Varying a minibinder against a sponge kinesin light chain

The surface this binder covers is a largely helical face of kinesin light chain from Amphimedon queenslandica, where nonpolar side chains lie among polar and charged ones. The binder is a 66-residue miniprotein.

Target sequence: MPLEASGLYELAQVQLQSGNIEVALDYLSEAVQLFAQVFGPLHVNIANCYKVIARIHHALGDSKLAISYQQKTVIMYERLLGSGPLQLYISLC

Starting binder: MPENLTPEQERALADLAERLLPIAERAGSPAAAARARSLLERARREGIPITLEDIFSIPDLKPFGD

This is the structural model for those sequences.
């Protein structure tokens, strides 16, 4: 649906394979912002971006940031479940 | 490189895992749920802490490209 945000997510993955870590992080940050504009602040696609950001920081040896971003995914999922099954259904579809 | 987590970071990671793994089991794909269940059982029975690498091994709850 939000082609631009999904495209940035995929471009970030390509940049990671090429070793361009900072570009990948910039693309992921933009993807989060665009997903939030389209779907609002609570959406599984945003959590998936946070997971990739966490993985990047883990690979860089920054465990504090890796844990922090993974905590964002948990908080996101907890709020989505608390928002009701319909919101989670839409995200999963 | 070996992980050098502080005790505070270890506690934060344990809390994160305790919260995330049941969500993945309940709301994830069959593969994500199976992996999350396996990790939860390993942690409970063997006392082996859940690592960030373990968490990253769980498939995304909603893959892009639906």
């Amino acid at each position: 649906m939000p082609l631009e945000a999904s495209g940035l997510y995929e471009l970030a993955q390509v940049q990671l394979q090429s070793g361009n870590i900072e570009v990948a992080l910039d693309y992921l940050s933009e993807a989060v912002q665009l997903f939030a504009q389209v779907f609002g602040p609570l959406h599984v696609n945003i959590a998936n971006c946070y997971k990739v950001i966490a993985r990047i920081h883990h690979a860089l040896g920054d465990s504090k940031l890796a844990i922090s971003y993974q905590q964002k995914t948990v908080i996101m999922y907890e709020r989505l479940l608390g928002s009701g099954p319909l919101q989670l259904y839409i995200s999963l579809c | 490189m070996p992980e050098n987590l502080t005790p505070e970071q270890e506690r934060a990671l344990a809390d994160l895992a305790e919260r995330l793994l049941p969500i993945a089991e309940r709301a994830g794909s069959p593969a994500a749920a199976a992996r999350a269940r396996s990790l939860l059982e390993r942690a409970r029975r063997e006392g082996i802490p859940i690592t960030l690498e373990d968490i990253f091994s769980i498939p995304d709850l909603k893959p892009f490209g639906d």

Each round ranks a variant against the incumbent, the best design so far. All structures and outcomes are computed, with predicted complexes judged at their interface, and none is measured.

What happens if the binder's third helix takes the edit phenylalanine 56 to aspartate?

Prediction: Computed binding goes down sharply. Phe56 rests against the target's Ala54, Arg55 and His58, whereas the aspartate variant cannot be placed reliably. A carboxylate might seem a good partner for Arg55, but it probably cannot replace the ring's broad packing surface. The starting design remains the incumbent.

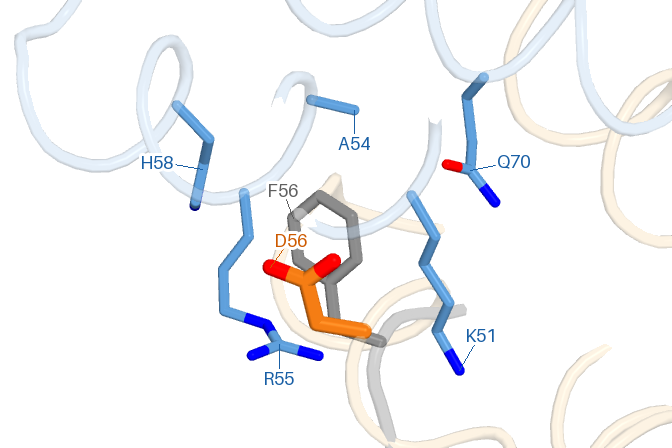
Phenylalanine 56 (gray, old) to aspartate (orange, new), laid onto the earlier pose, with target Ala54, Arg55 and His58 in blue. Only one of the repeated predictions is pictured each time, with dashes for its possible hydrogen bonds; the discussion ignores those that don't recur across predictions.

How does leucine 52 to valine, in the same helix, fare?

Prediction: Modelled affinity rises, and this variant becomes the incumbent. Valine touches the target's His58 and Ile67, as leucine does. Elsewhere, binder Leu13 and Arg26 gain contacts while Leu20, Glu53 and Ile58 lose some. The shorter side chain may let the helices settle differently against the target.

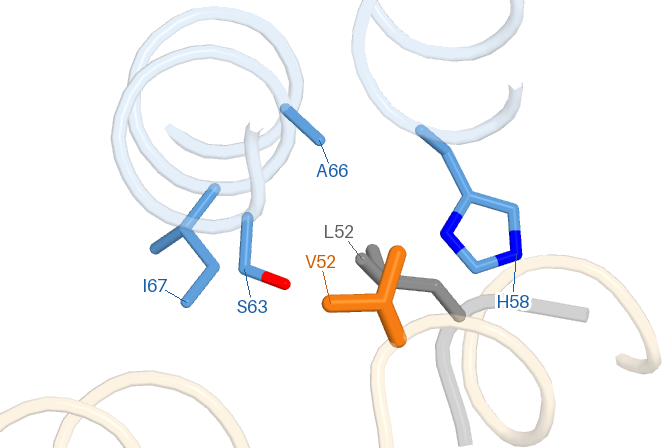
Leucine 52 to valine, beside target His58 and Ile67.

What about isoleucine 23 to arginine, in the binder's first helix?

Prediction: The edit is predicted to destabilize the complex severely, so isoleucine stays. Ile23 lies against the target's Tyr77, Glu78 and Leu81, and with arginine no dependable arrangement emerges. Despite the nearby glutamate, this mostly nonpolar patch seems ill suited to a long, charged side chain.

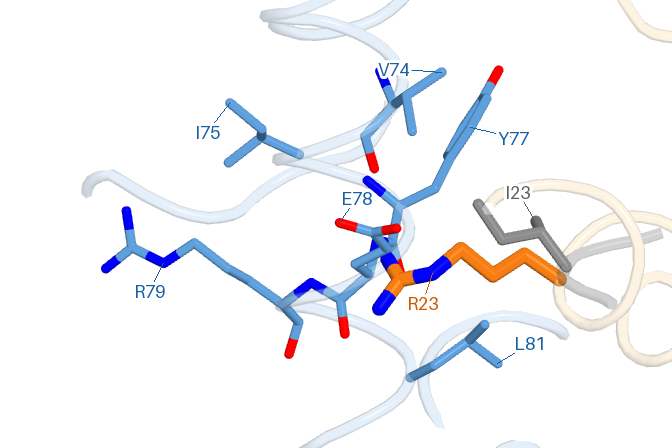
Isoleucine 23 to arginine, laid onto the earlier pose near target Tyr77, Glu78 and Leu81.

What follows from lysine 62 to phenylalanine, in the binder's C-terminal loop?

Prediction: Computed binding is essentially unchanged, and lysine is kept. Lys62 touches the target's Leu92. Phenylalanine instead meets Val44, Tyr77 and Ile90, with a backbone hydrogen bond to Asn48. The loop may simply exchange one resting place for a comparable one.

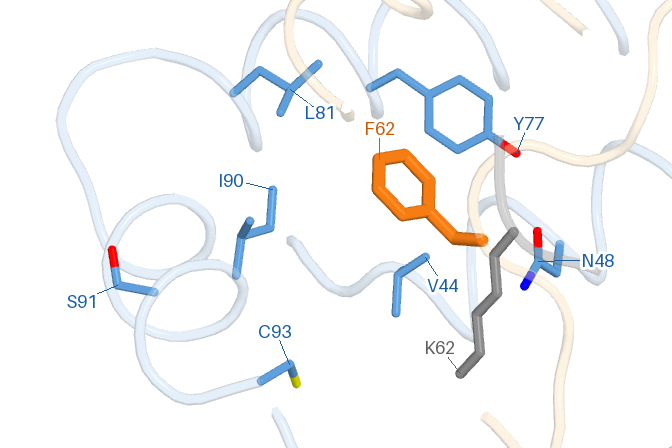
Lysine 62 to phenylalanine, with target Val44, Asn48, Tyr77 and Ile90.

How does the binder respond to phenylalanine 56 to tryptophan?

Prediction: Modelled affinity falls, and phenylalanine stays. Phe56 spans the target's Ala54, Arg55, His58 and Gln70, but tryptophan retains only Arg55. Binder Phe64 also loses its packing against target Tyr9 and Asn48. Being aromatic is apparently not enough, and the larger ring may fit this site poorly.

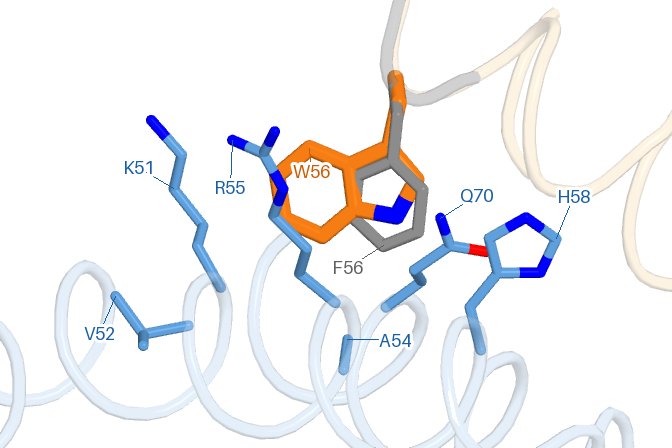
Phenylalanine 56 to tryptophan, with target Ala54, Arg55, His58 and Gln70.

What does phenylalanine 56 to aspartate do now that the binder carries Val52?

Prediction: Computed binding again drops steeply, and the incumbent stands. The ring that reaches from target Ala54 to Gln70 is gone, and the variant has no trustworthy placement. The preference for a nonpolar ring seems to hold in both backgrounds.

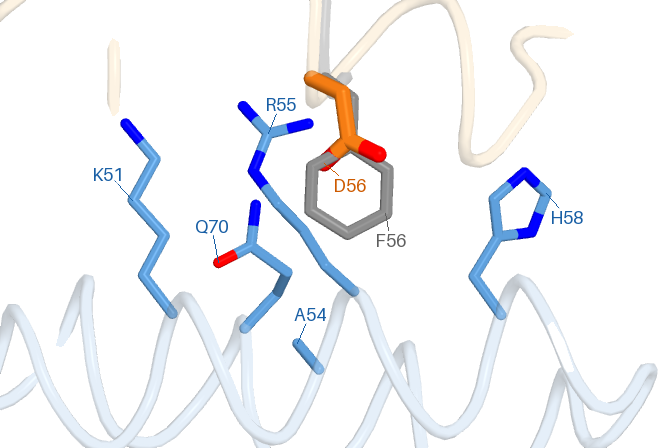
Phenylalanine 56 to aspartate, laid onto the earlier pose near target Arg55, His58 and Gln70.

Where does leucine 13 to isoleucine, in the binder's first helix, rank?

Prediction: This variant is expected to be a far weaker binder and is set aside. Both isomers touch the target's Ile67. However, binder Ile23, Arg26 and Val52 lose contact with target Glu78, Leu81 and Ile67 respectively, while packing against Tyr77 and backbone hydrogen bonds to Lys51 are gained. Branching closer to the backbone may disturb how the helix sits, though the contacts do not explain so large an effect.

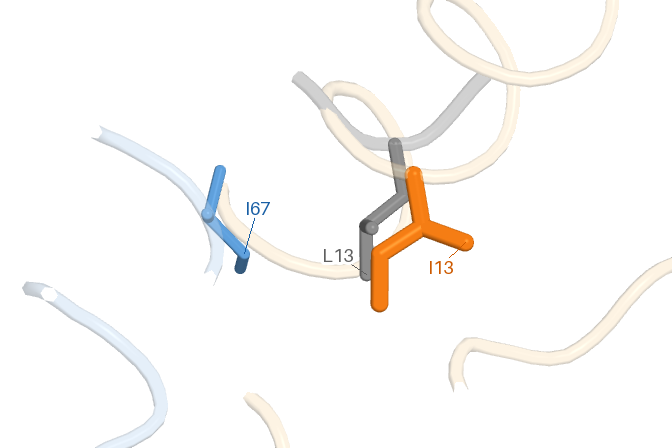
Leucine 13 to isoleucine, beside target Ile67.

What comes of changing the binder's valine 52 to lysine?

Prediction: Modelled affinity falls a long way, so valine remains. Lysine keeps the target's His58 and hydrogen-bonds to Ser63, but gives up Ile67, and the binder shifts. The new polar bond probably cannot repay the lost nonpolar packing and the cost of partly burying a charge.

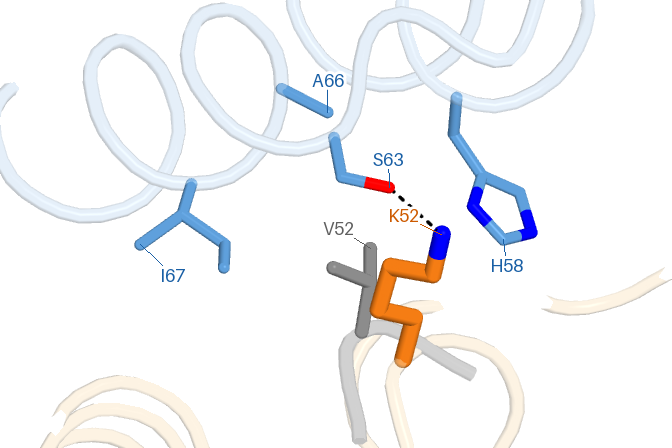
Valine 52 to lysine, with target His58, Ser63 and Ile67.

And glutamate 25 to valine, in the binder's first helix?

Prediction: Computed binding is reduced, and glutamate is retained. Glu25 has no consistent partner, whereas valine reaches the target's Leu88. The binder moves, gaining contacts with target Gly84 and Tyr89 while its Arg26 leaves Leu81. The added nonpolar group may draw it into a less favorable position.

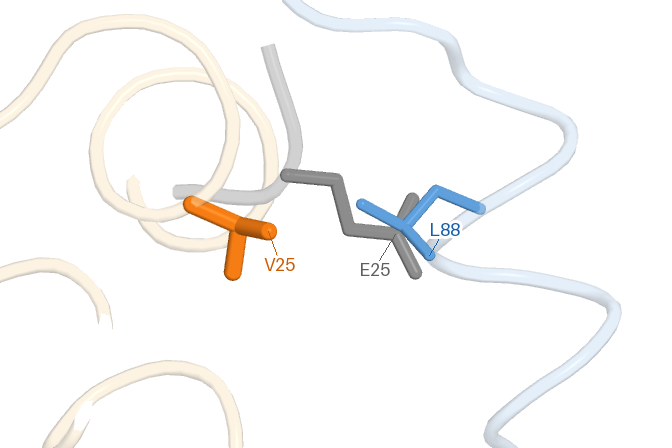
Glutamate 25 to valine, beside target Leu88.

What is the effect of methionine 1 to proline, at the binder's N-terminus?

Prediction: The edit is predicted to stabilize the complex and joins Val52 in the incumbent. Methionine only grazes the target's Gly61, and proline makes no lasting contact, so the contacts leave the gain unexplained. Binder Phe64 loses its packing against target Tyr9 and Asn48 here too, which suggests that this loss alone does not account for the tryptophan result.

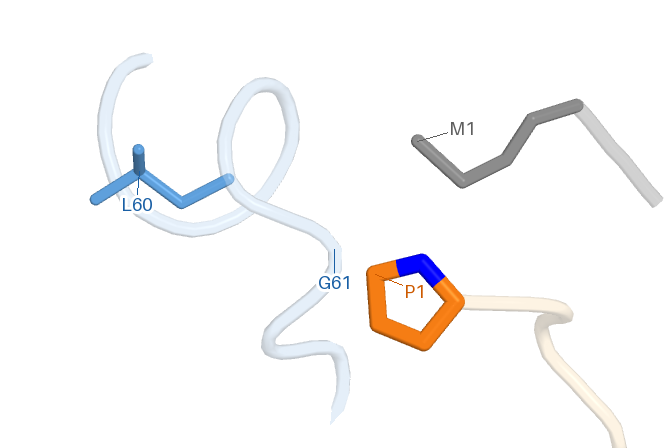
Methionine 1 to proline, with the old binder laid onto the new pose near target Leu60 and Gly61.

How does the binder fare with valine 52 to glutamate?

Prediction: Computed binding goes down heavily, and valine stays. Glutamate hydrogen-bonds to the target's His58 and Ser63, and further hydrogen bonds appear nearby, but the Ile67 contact disappears. Both charges tried here lose Ile67, while leucine and valine keep it, which points to a need for nonpolar packing.

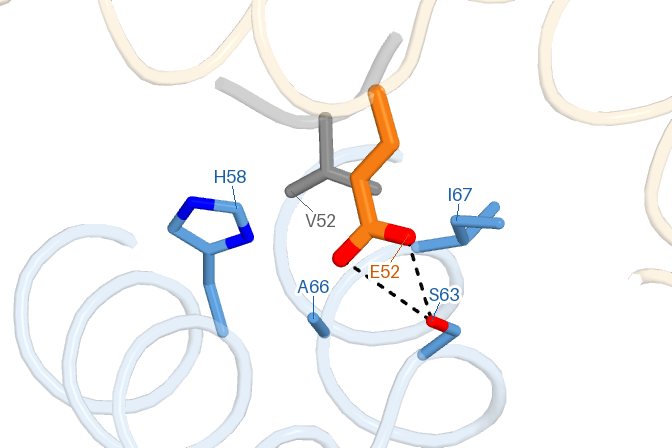
Valine 52 to glutamate, with target His58, Ser63 and Ile67.

What happens with phenylalanine 64 to valine, in the binder's C-terminal loop?

Prediction: Modelled affinity holds about level, leaving the incumbent in place. Phe64 lies against the target's Val44, Tyr77, Leu80 and Leu81, with a backbone hydrogen bond to Asn48. Valine sits instead by Tyr9, Asn45 and Asn48, and binder Lys62 picks up a backbone bond to Asn48. The loop seems able to compensate by rearranging.

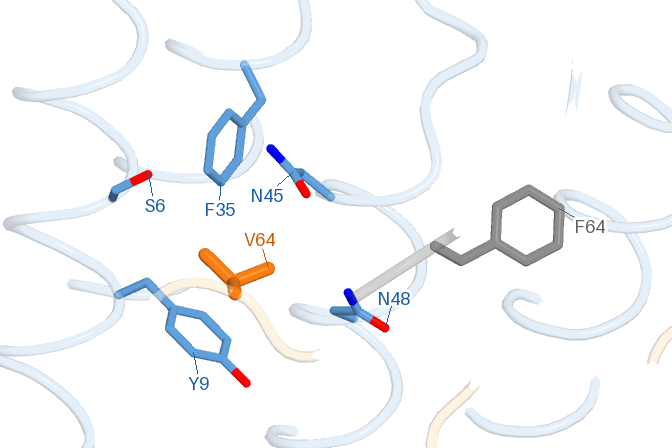
Phenylalanine 64 to valine, with the old binder laid onto the new pose near target Tyr9, Asn45 and Asn48.

What of glutamine 9 to glutamate, early in the binder's first helix?

Prediction: Computed binding is much the same, and glutamine is kept. Either residue touches the target's Ile67. Elsewhere, contacts with target Ala66, Val74 and Leu88 appear as binder Ile55 leaves Gln70. Since the side chains are nearly alike in shape, charge appears to matter little here.

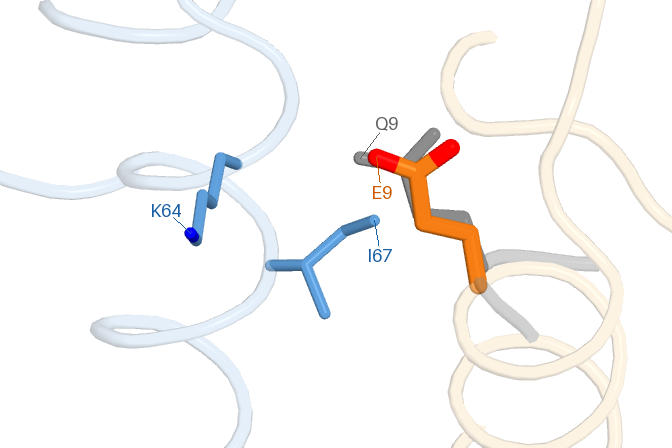
Glutamine 9 to glutamate, beside target Lys64 and Ile67.

How does proline 59 to methionine, in the binder's third helix, compare?

Prediction: This variant is expected to be a stronger binder and becomes the incumbent. Proline has no regular contact, whereas methionine lies against the target's Lys51, Gln70 and Thr73 and makes a backbone hydrogen bond to Lys51. Losses elsewhere include the salt bridge from binder Asp60 to Lys51 and the packing of binder Leu61 against Tyr77. The flexible side chain plausibly fills unused space, and removing proline may also ease the helix.

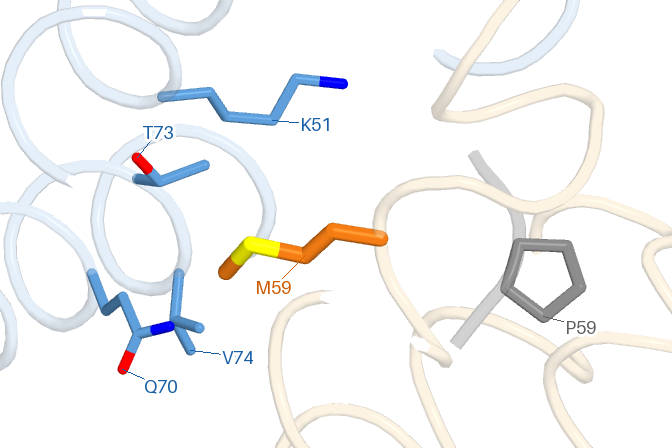
Proline 59 to methionine, with the old binder laid onto the new pose near target Lys51, Gln70 and Thr73.

What does isoleucine 23 to leucine do to the binder?

Prediction: Modelled binding is about unchanged, so isoleucine remains. Leucine meets the same target residues, Tyr77, Glu78 and Leu81, although some packing elsewhere is lost. Taken with the arginine result, this suggests that nonpolar character matters more here than exact branching.

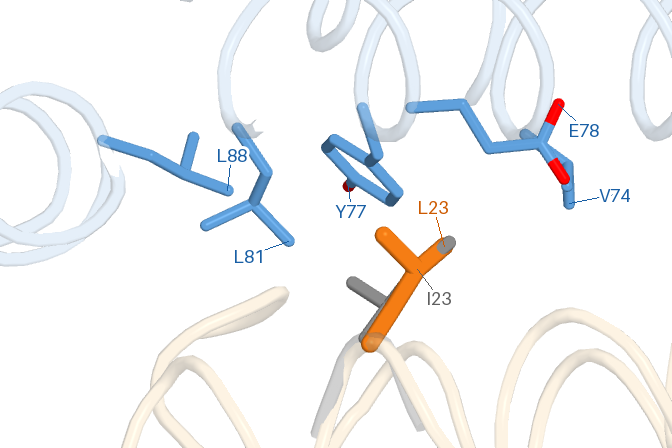
Isoleucine 23 to leucine, with target Tyr77, Glu78 and Leu81.

What about aspartate 66 to glutamine, at the binder's C-terminus?

Prediction: Computed affinity scarcely moves, and the edit is not adopted. Neither residue engages the target consistently, and binder Val52 loses contact with target Ala66 without evident cost. This terminus probably faces solvent.

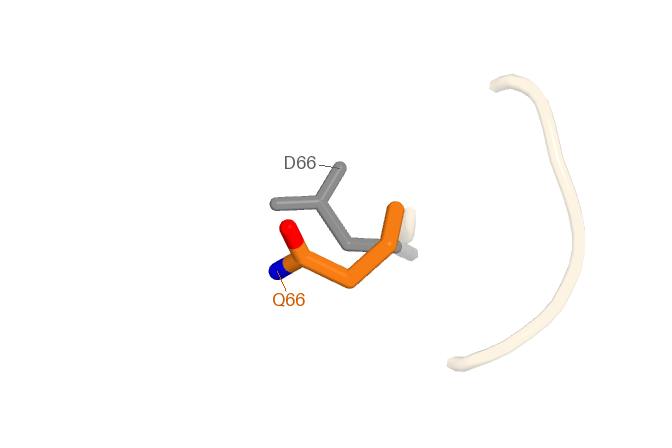
Aspartate 66 to glutamine, with no target residue near enough to draw.

The highest-ranked design combines leucine 52 to valine, methionine 1 to proline and proline 59 to methionine. Its predicted binding is greatly improved over the start, and its interface is modelled with confidence.

Final binder: PPENLTPEQERALADLAERLLPIAERAGSPAAAARARSLLERARREGIPITVEDIFSIMDLKPFGD

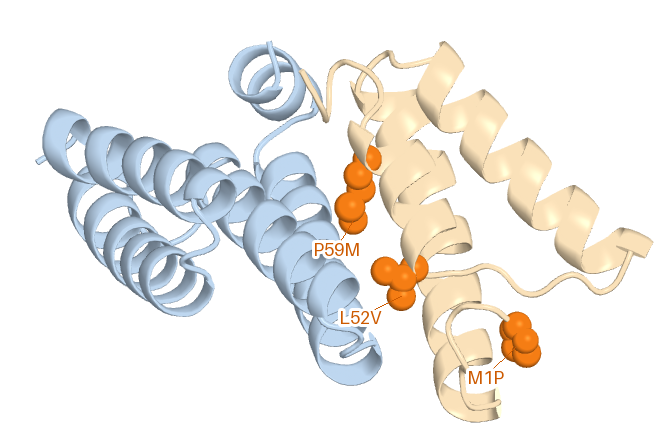
The final complex, with the target pale blue, the binder pale orange and side chains that differ from the start as orange spheres.

What, then, does this target want? In the binder's third helix, the predictions favor a compact nonpolar residue at 52 against target His58, Ala66 and Ile67, phenylalanine at 56 across Ala54, Arg55, His58 and Gln70, and methionine at 59 beside Lys51 and Thr73. In the first helix, they favor leucine at 13 against target Ile67, and isoleucine or leucine at 23 against Tyr77 and Leu81. Binder Leu16 and Leu20 cover target Val74, and binder Arg19 pairs with Glu78, though these positions go untested. Proline is favored at binder position 1 for unclear reasons, while positions 9, 62, 64 and 66 tolerate the edits tried.

The predictions disfavor the charged residues tried at binder positions 23, 52 and 56, along with tryptophan at 56, isoleucine at 13 and valine at 25. On this surface, they favor well-fitted nonpolar packing over hydrogen bonds gained at its expense.